# Nanobody edits on the basic face of archaeal eL14

The target is the large ribosomal subunit protein eL14 from Archaea, possibly a single domain of it. The binder is a nanobody, a single antibody domain that makes contact mainly through three loops, CDR1 to CDR3. Both chains are numbered sequentially as shown, so the nanobody numbers do not follow an antibody scheme.

Target sequence: MSAIEIGRVCVKTKGREAGKRCVVVDIIDKNFVIASGPKELTGIKRRRVNINHLEPTEEKINIKRNTTDEEIRELLEKEEKKT

Starting nanobody sequence: QVKLQESGGGLVQPGGSLRLSCASSVPLSSFDELGWYRQAPGKQRELVAGIYDDGYTDYADSVKGRFTISRDDAKNTVFLQMNSLTTEDTAVYYCNAAKSERGRLVDYWGQGTQVTVSS

In silico complex, binder last:
């Protein structure tokens, strides 16, 4: 099973944003991470998210903690366009 | 200049209740997220409860059902109602506010208020 870690692409499972994709950008503690869609790509702004409300996908991008939303968007768009 | 000031901490017996307050020097609407963290001796700081600009709330598993975060925008104040307290809840509690600026999350912190649960 894929782990929730920095760079992991996840799907939110609860709240108004349920079903939307986001990327883990930092780990706060055992209960919470910071995730970003980014907002411009998936509608999820950079925010604190309960780990139990995330379903990790097999997809992971290579980022450092607190990478900017612009860089994340670029990496995700690049992954989508691989042939 | 953002300032956050906590109050309401103190000594309480197990099973008791406390209500923490956090007054903000600026409107609460200027933040994307508000929350309460705590740090017990020898442990890492943990997020206890969060409230977002859209009213959504979330809690650490250990406090779910016992703690309630709320906000009063007219008073620029965030609250944490803590019920059914146990000794495991003993910690310094910190008010936190955060806003996203240019793809980064910027945090502001209060000074902390001590909560001690002891018989």
């Amino acid at each position: 099973m894929s782990a929730i870690e920095i760079g992991r692409v996840c799907v939110k499972t609860k709240g108004r944003e349920a079903g939307k994709r986001c990327v883990v950008v930092d780990i706060i503690d055992k209960n919470f991470v910071i995730a970003s869609g980014p907002k411009e790509l998936t509608g999820i702004k950079r925010r604190r998210v309960n780990i139990n409300h995330l379903e990790p996908t097999e997809e992971k991008i290579n980022i450092k903690r607190n990478t900017t939303d612009e860089e994340i968007r670029e990496l995700l768009e690049k992954e989508e366009k691989k042939t | 200049q953002v300032k956050l000031q906590e109050s309401g901490g103190g000594l309480v017996q197990p099973g008791g209740s406390l209500r923490l307050s956090c007054a903000s020097s600026v409107p609460l609407s200027s933040f994307d997220e508000l929350g309460w963290y705590r740090q017990a001796p020898g442990k890492q700081r943990e997020l206890v409860a969060g409230i977002y600009d859209d009213g959504y709330t979330d809690y650490a598993d250990s406090v779910k059902g016992r703690f309630t975060i709320s906000r009063d925008d007219a008073k620029n104040t965030v609250f944490l109602q803590m019920n059914s307290l146990t000794t495991e809840d003993t910690a310094v509690y910190y008010c936190n506010a955060a806003k996203s600026e240019r793809g980064r999350l910027v945090d502001y912190w209060g000074q902390g208020t001590q909560v001690t649960v002891s018989s």

The site poses a mixed chemical problem. Four consecutive basic residues, Lys45, Arg46, Arg47 and Arg48, run along it, with Arg16 nearby. Between and beside them lie the greasy side chains of Ile28, Phe32 and Ile34, polar residues such as Asn50 and His53, and an acid, Asp69. A binder has to settle how much to rely on charge, on greasy contact and on hydrogen bonds, and where each belongs.

Nobody measured binding here: the structures and the outcomes alike were computed by a structure prediction model. Each variant was compared with the parent sequence, meaning the best design so far, which at first was the starting nanobody.

## 1. Tryptophan in place of Asp32

Asp32 sat in CDR1 of the nanobody. The binder with tryptophan in place of Asp32 should, by prediction, bind the target less avidly than the parent sequence. In the parent, Asp32 formed a salt bridge with the target's Lys45. The model could not place Trp32 with any confidence, so there were no new contacts to compare. The likely cost was the negative charge, which a large, neutral aromatic ring cannot replace beside a lysine. The parent stayed as it was.

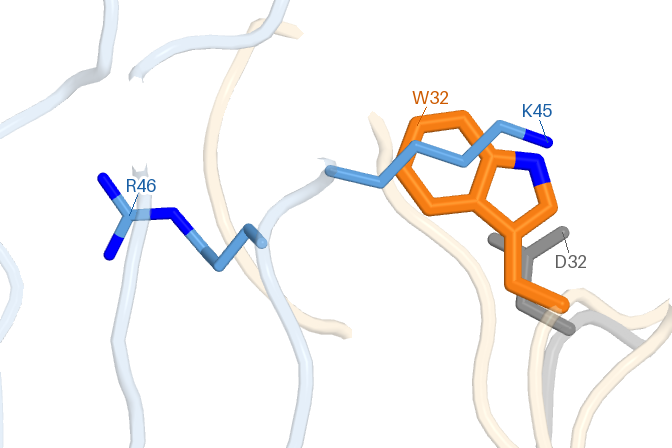
Tryptophan (orange) in place of Asp32 (gray) on the nanobody, with the target's Lys45 and Arg46 in blue. These views use one predicted model apiece and draw its polar contacts as dashes; the description keeps to bonds found in a majority of the models.

## 2. Leucine in place of Gly103

This edit fell in CDR3. With leucine in place of Gly103, the binder was predicted to underperform the parent sequence. Gly103 had no side chain to offer; its contribution was a hydrogen bond from its own backbone to the target's Arg46. Leu103, like the tryptophan before it, had no reliable predicted position. Glycine is the smallest residue, so the added bulk may have disturbed a close backbone contact. Gly103 was kept.

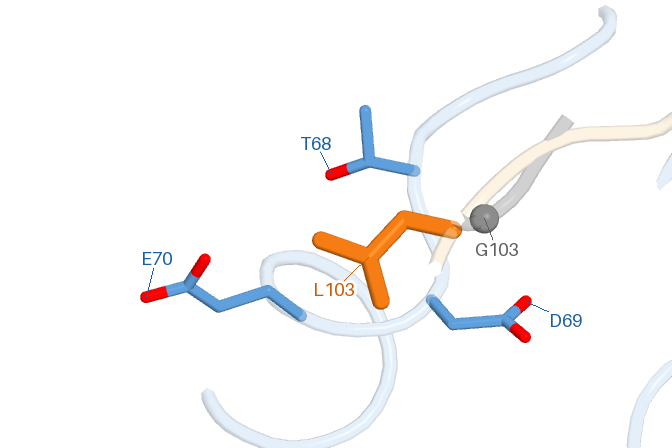
Leucine in place of Gly103 on the nanobody, with the target's Thr68, Asp69 and Glu70.

## 3. Serine in place of Tyr52

Tyr52 belonged to CDR2. Basically, serine in place of Tyr52 pushed predicted binding upward, and by a large margin. The tyrosine had lain against the target's Arg47 and made a hydrogen bond to the backbone of Arg48. Ser52 made a hydrogen bond to Arg47 instead, while the nanobody's Glu33 gained a salt bridge with that same arginine. Serine's smaller size may have left more room around Arg47. Contacts from Glu46, Asp58 and Asp61 were lost, however, so the tally does not fully explain so large a gain. Ser52 was carried into the parent sequence.

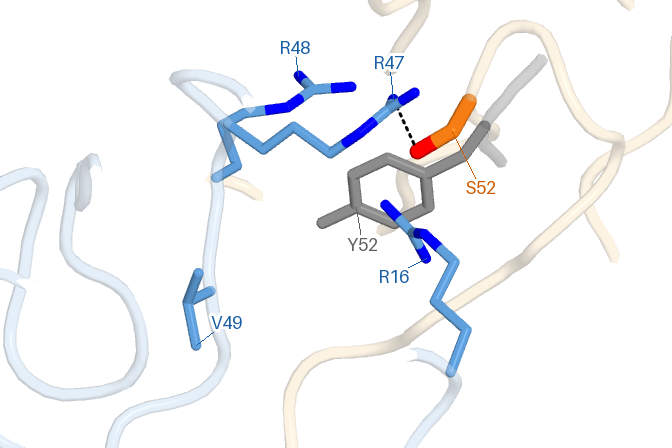
Serine in place of Tyr52 on the nanobody, with the target's Arg16, Arg47, Arg48 and Val49.

## 4. Aspartate in place of Glu33, asparagine in place of Asp54, serine in place of Arg102 and threonine in place of Gly103

These four edits were spread over CDR1, CDR2 and CDR3 and made together. Taken as a set: a worse binder, according to the model. Asp33 kept the salt bridges that Glu33 had made with the target's Arg47 and Arg48, but lost its packing against Arg48. Asn54 still touched Arg16 without the salt bridge of Asp54, as expected for a neutral side chain. Thr103 packed on Thr68, but the backbone hydrogen bonds of Gly103 to Arg46 and Asp69 were gone. Arg102 had made only slight contact, and so did its replacement. The loss cannot be assigned to any one edit, and none was kept.

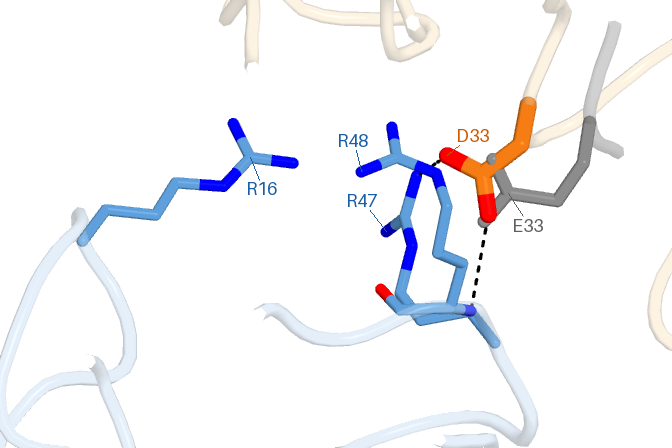
Aspartate in place of Glu33 on the nanobody, with the target's Arg16, Arg47 and Arg48.

## 5. Glutamine in place of Glu33

Here the CDR1 position was edited alone, in the parent that carried Ser52. This variant was evaluated and predicted to bind more weakly than the parent sequence. Glu33 had packed on the target's Arg47 and Arg48 and formed salt bridges with both. Gln33 kept the packing and made a hydrogen bond to the backbone of Arg48, but it has no charge with which to form a salt bridge. That missing charge is the likeliest reason for the drop. A salt bridge between the nanobody's Asp53 and Lys45 also disappeared. Glu33 stayed.

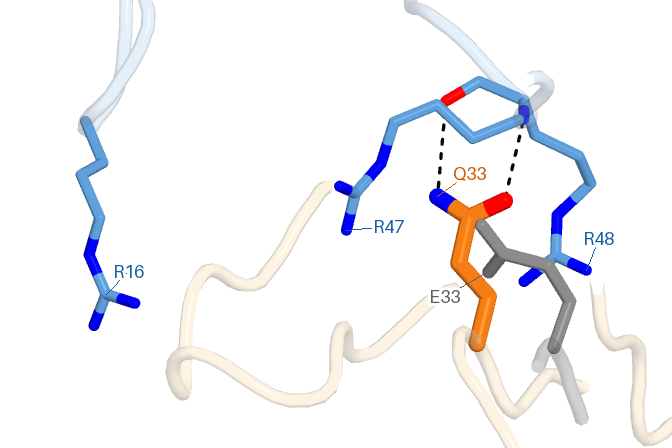
Glutamine in place of Glu33 on the nanobody, with the target's Arg16, Arg47 and Arg48.

## 6. Aspartate in place of Gly50

Gly50 stood at the start of CDR2. Aspartate in place of Gly50 — the model's call: better. The glycine had only grazed the target's Arg48, whereas Asp50 formed a salt bridge with it. An acid facing an arginine is a natural match, and this probably helped. Glu33 gave up its own salt bridge with Arg48 at the same time, so the charge pairing was partly rearranged rather than simply added. Asp58 also gained a hydrogen bond to His53. Asp50 joined Ser52 in the parent sequence.

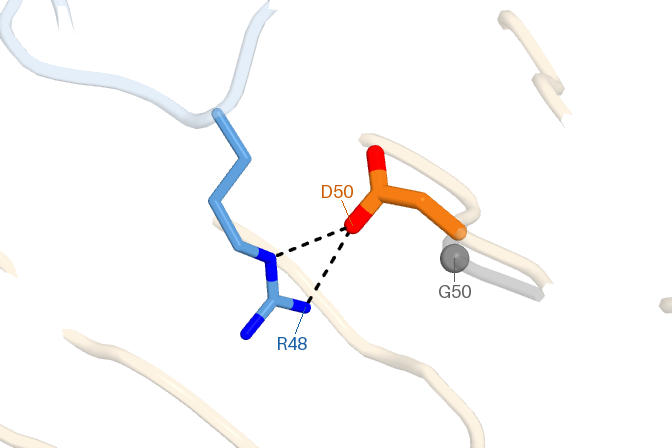
Aspartate in place of Gly50 on the nanobody, with the target's Arg48.

## 7. Glutamine in place of Asp32

This edit returned to position 32 in CDR1, now with a polar side chain. The binder with glutamine in place of Asp32 should, on the model's estimate, bind the target less avidly than the parent sequence. Asp32 had its salt bridge with the target's Lys45. Gln32 still packed on that lysine and made a hydrogen bond to the backbone of Arg46, yet this did not make up the difference. As with tryptophan, the loss of negative charge is the simplest explanation. Asp32 was retained.

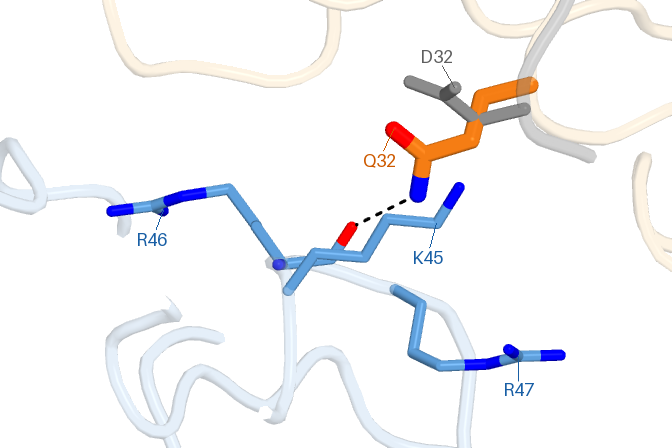
Glutamine in place of Asp32 on the nanobody, with the target's Lys45, Arg46 and Arg47.

## 8. Histidine in place of Tyr56

Tyr56 lay in CDR2. With histidine in place of Tyr56, the binder was predicted to match the parent sequence. The tyrosine had made only light contact with the target's Lys14, Gly15 and His53, and His56 made no steady contact at all. Little was there to lose, which fits the flat result. The parent kept its tyrosine for the time being.

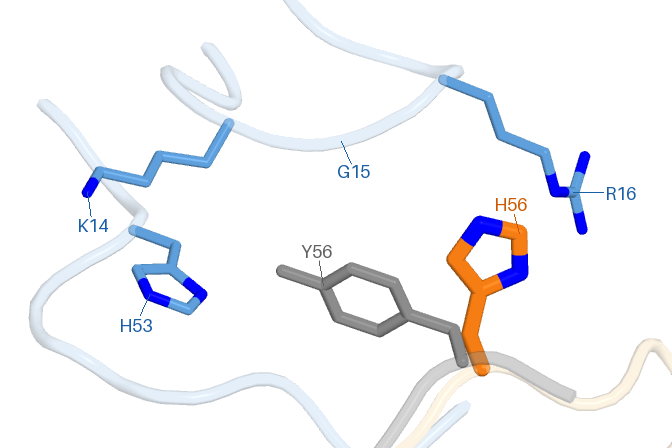
Histidine in place of Tyr56 on the nanobody, with the target's Lys14, Gly15, Arg16 and His53.

## 9. Glutamate in place of Ser100

Ser100 was a CDR3 residue with no steady contact to the target. Basically, glutamate in place of Ser100 pushed predicted binding nowhere. The new acid came close to the target's Asp69, and two negative charges repel. Elsewhere, the nanobody's Tyr37 gained a hydrogen bond to Arg48, which may have offset that. Although most of this surface is basic, an added acid found no basic partner here. The serine stayed.

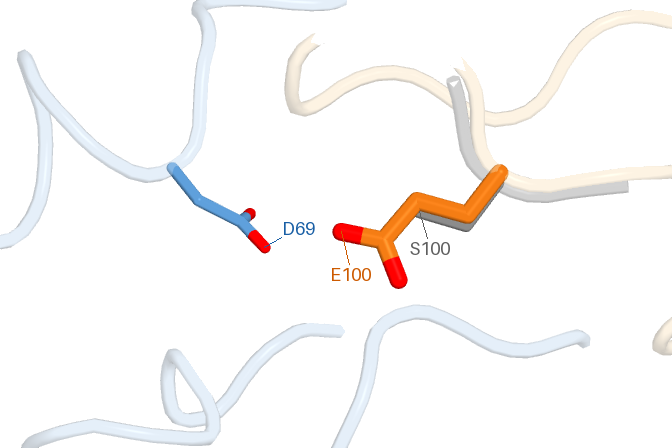
Glutamate in place of Ser100 on the nanobody, with the target's Asp69.

## 10. Glutamine in place of Glu33, with Asp50 present

The edit from variant 5 was made again, this time in a parent that also carried Asp50. Glutamine in place of Glu33: a better binder, by prediction. Glu33 had packed on the target's Arg47 and Arg48, with a salt bridge to Arg47 and a hydrogen bond to the backbone of Arg48. Gln33 kept everything except the salt bridge. The same swap had looked harmful when position 50 was glycine. A plausible reading is that Asp50, by supplying a negative charge at Arg48, made the one at position 33 less necessary. The contacts do not show why glutamine should be actively better. Gln33 was carried forward.

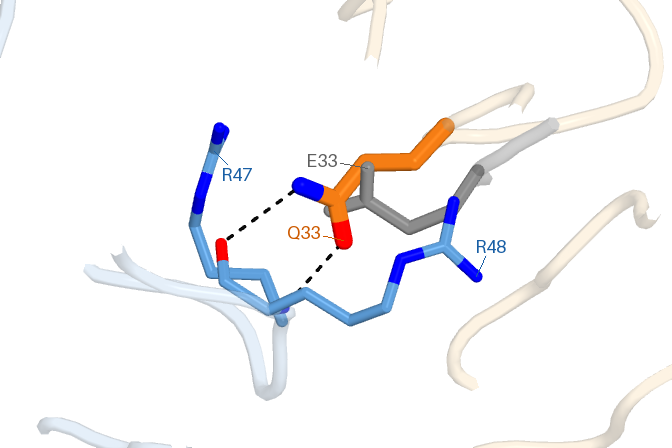
Glutamine in place of Glu33 on the nanobody, with the target's Arg47 and Arg48.

## 11. Histidine in place of Tyr56, tyrosine in place of Glu101, proline in place of Val106 and phenylalanine in place of Asp107

One edit fell in CDR2 and three in CDR3. The combination was evaluated and predicted to bind more strongly than the parent sequence. The clearest change was at position 107, where Asp107 had a salt bridge with the target's Arg48 and Phe107 packed on that arginine instead. Aromatic rings can stack well against arginine, so the exchange is chemically reasonable. Positions 101 and 106 had no steady target contact before or after, and Tyr56 gave up its packing on Gly15. Histidine at 56 had made no difference alone in an earlier parent, but the other three edits were never separated. All four entered the parent sequence.

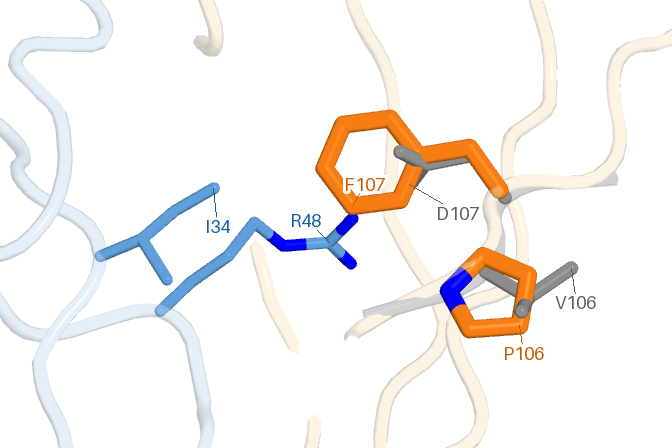
Phenylalanine in place of Asp107 and proline in place of Val106 on the nanobody, with the target's Ile34 and Arg48.

## 12. Phenylalanine in place of Leu34, histidine in place of Asp50, proline in place of Asp54 and glutamine in place of Arg104

This set touched all three CDRs. The four edits together — the model's call: worse, by a wide margin. His50 packed on the target's Arg48 and made a hydrogen bond to it, but the salt bridge of Asp50 was lost. Pro54 made no steady contact where Asp54 had held a salt bridge with Arg16. Gln104 only brushed Thr68, on which Arg104 had packed, and position 34 hardly changed. Losing two acids opposite two arginines probably hurt, though the edits cannot be ranked by blame. None was kept.

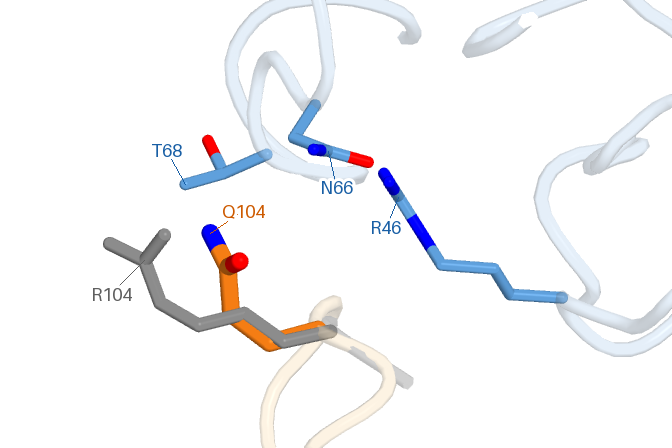
Glutamine in place of Arg104 on the nanobody, with the target's Arg46, Asn66 and Thr68.

## 13. Serine in place of Gly35

Gly35 was at the end of CDR1. The binder with serine in place of Gly35 should, as modelled, bind the target less avidly than the parent sequence. The glycine had made slight contact with the target's Arg48, and Ser35 gained a hydrogen bond to it. The only recorded loss was a hydrogen bond between the nanobody's Asp61 and Asn31. These contacts do not account for the result; a new hydrogen bond is no guarantee of a gain. Gly35 was kept.

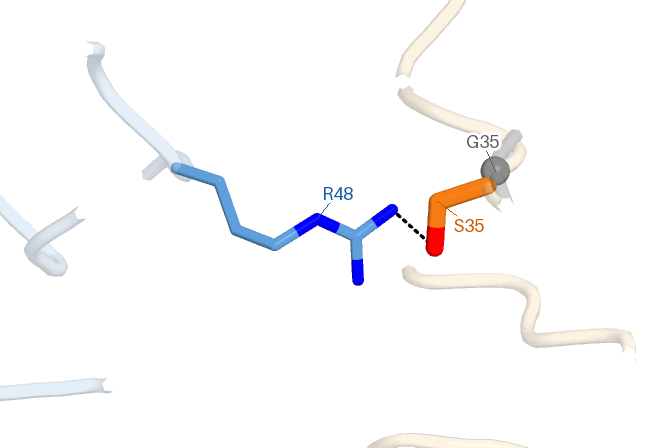
Serine in place of Gly35 on the nanobody, with the target's Arg48.

## 14. Valine in place of Leu105

Leu105 was the main greasy contact of CDR3. With valine in place of Leu105, the binder was predicted to underperform the parent sequence by a large margin. The leucine had packed on the target's Ile34, Arg46 and Arg47, while Val105 reached only the first two. Valine is the smaller side chain and probably filled the site less well. Gly103 also lost its backbone hydrogen bond with Asp69, and Arg104 its packing on Thr68. Leu105 stayed.

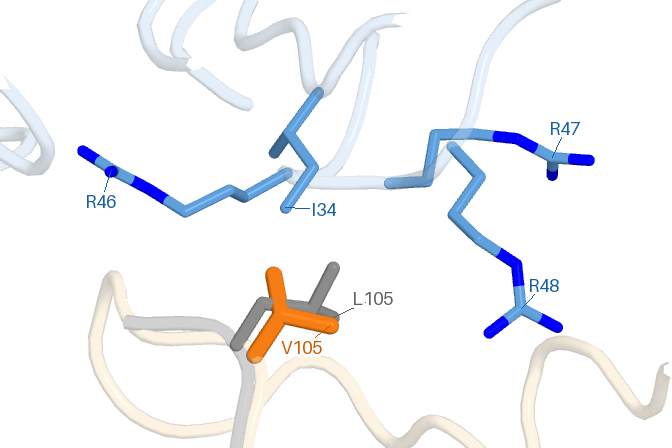
Valine in place of Leu105 on the nanobody, with the target's Ile34, Arg46, Arg47 and Arg48.

## 15. Leucine in place of Tyr59

Tyr59 was in CDR2. Basically, leucine in place of Tyr59 pushed predicted binding nowhere. Both side chains made the same light contact with the target's Phe32 and Asn50. Contact this slight apparently did not depend on an aromatic ring or a hydroxyl group. The parent kept its tyrosine.

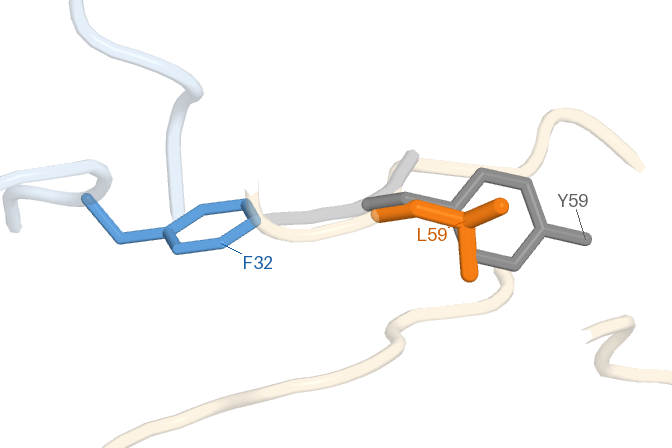
Leucine in place of Tyr59 on the nanobody, with the target's Phe32.

## 16. Leucine in place of Asp32

Position 32 in CDR1 was edited once more, to a greasy side chain. Leucine in place of Asp32: a much worse binder, as computed. The salt bridge with the target's Lys45 disappeared, and Leu32 packed on Arg47 instead. The whole predicted pose shifted, with contacts lost at Asp61, Gly103 and Arg104. Every neutral residue placed here lowered the prediction, which again points to the missing charge. Asp32 remained.

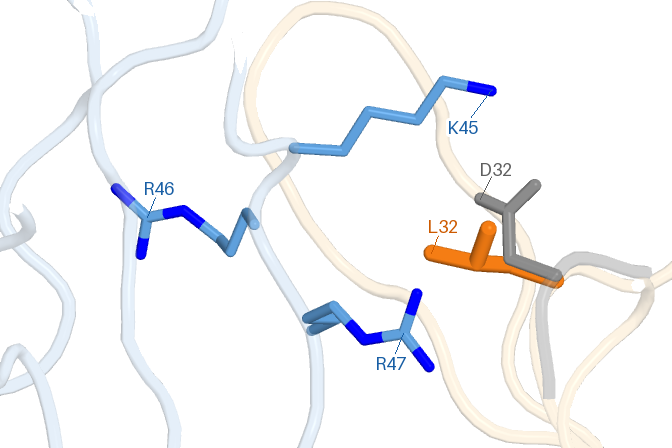
Leucine in place of Asp32 on the nanobody, with the target's Lys45, Arg46 and Arg47.

## The final design

The best design overall was the parent sequence left by variant 11. It carried Gln33, Asp50, Ser52, His56, Tyr101, Pro106 and Phe107, and was predicted to bind far better than the starting nanobody.

Final nanobody sequence: QVKLQESGGGLVQPGGSLRLSCASSVPLSSFDQLGWYRQAPGKQRELVADISDDGHTDYADSVKGRFTISRDDAKNTVFLQMNSLTTEDTAVYYCNAAKSYRGRLPFYWGQGTQVTVSS

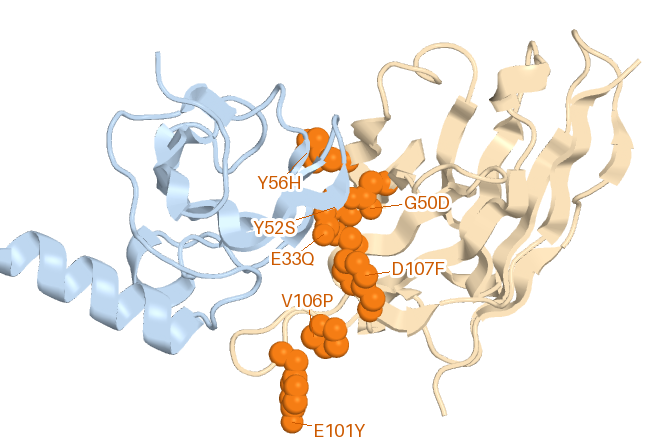
The whole final complex, with the target in pale blue, the nanobody in pale orange and the side chains that differ from the start as orange spheres.

## What this target wants from a binder

The predictions favor acids placed opposite particular basic residues. Asp32 facing the target's Lys45 was the firmest case, since tryptophan, glutamine and leucine all did worse. Asp50 facing Arg48 helped when added alone. Asp54 facing Arg16 looks worth keeping, but it was only ever replaced alongside other edits. Acid is not useful everywhere: glutamate at position 100, near Asp69, gained nothing.

Over Arg47 and Arg48, the best side chain depended on its neighbors. Position 33 favored glutamate while position 50 was glycine, and glutamine once Asp50 was present. Serine suited position 52 far better than tyrosine. Phenylalanine at 107 may suit Arg48, but it arrived with three other edits.

In CDR3, Leu105 should keep its full size against Ile34, Arg46 and Arg47. Gly103 is best left as glycine, whose backbone bonds to Arg46 and Asp69; leucine did worse there, as did a set that included threonine. Gly35 also seems best left alone, for reasons the contacts do not reveal. Positions 56 and 59 tolerated change, which makes them reasonable places to adjust other properties.

The things to avoid are neutralizing a well-paired acid, trimming the central leucine, adding bulk at Gly103, and judging an edit only by the hydrogen bonds it gains.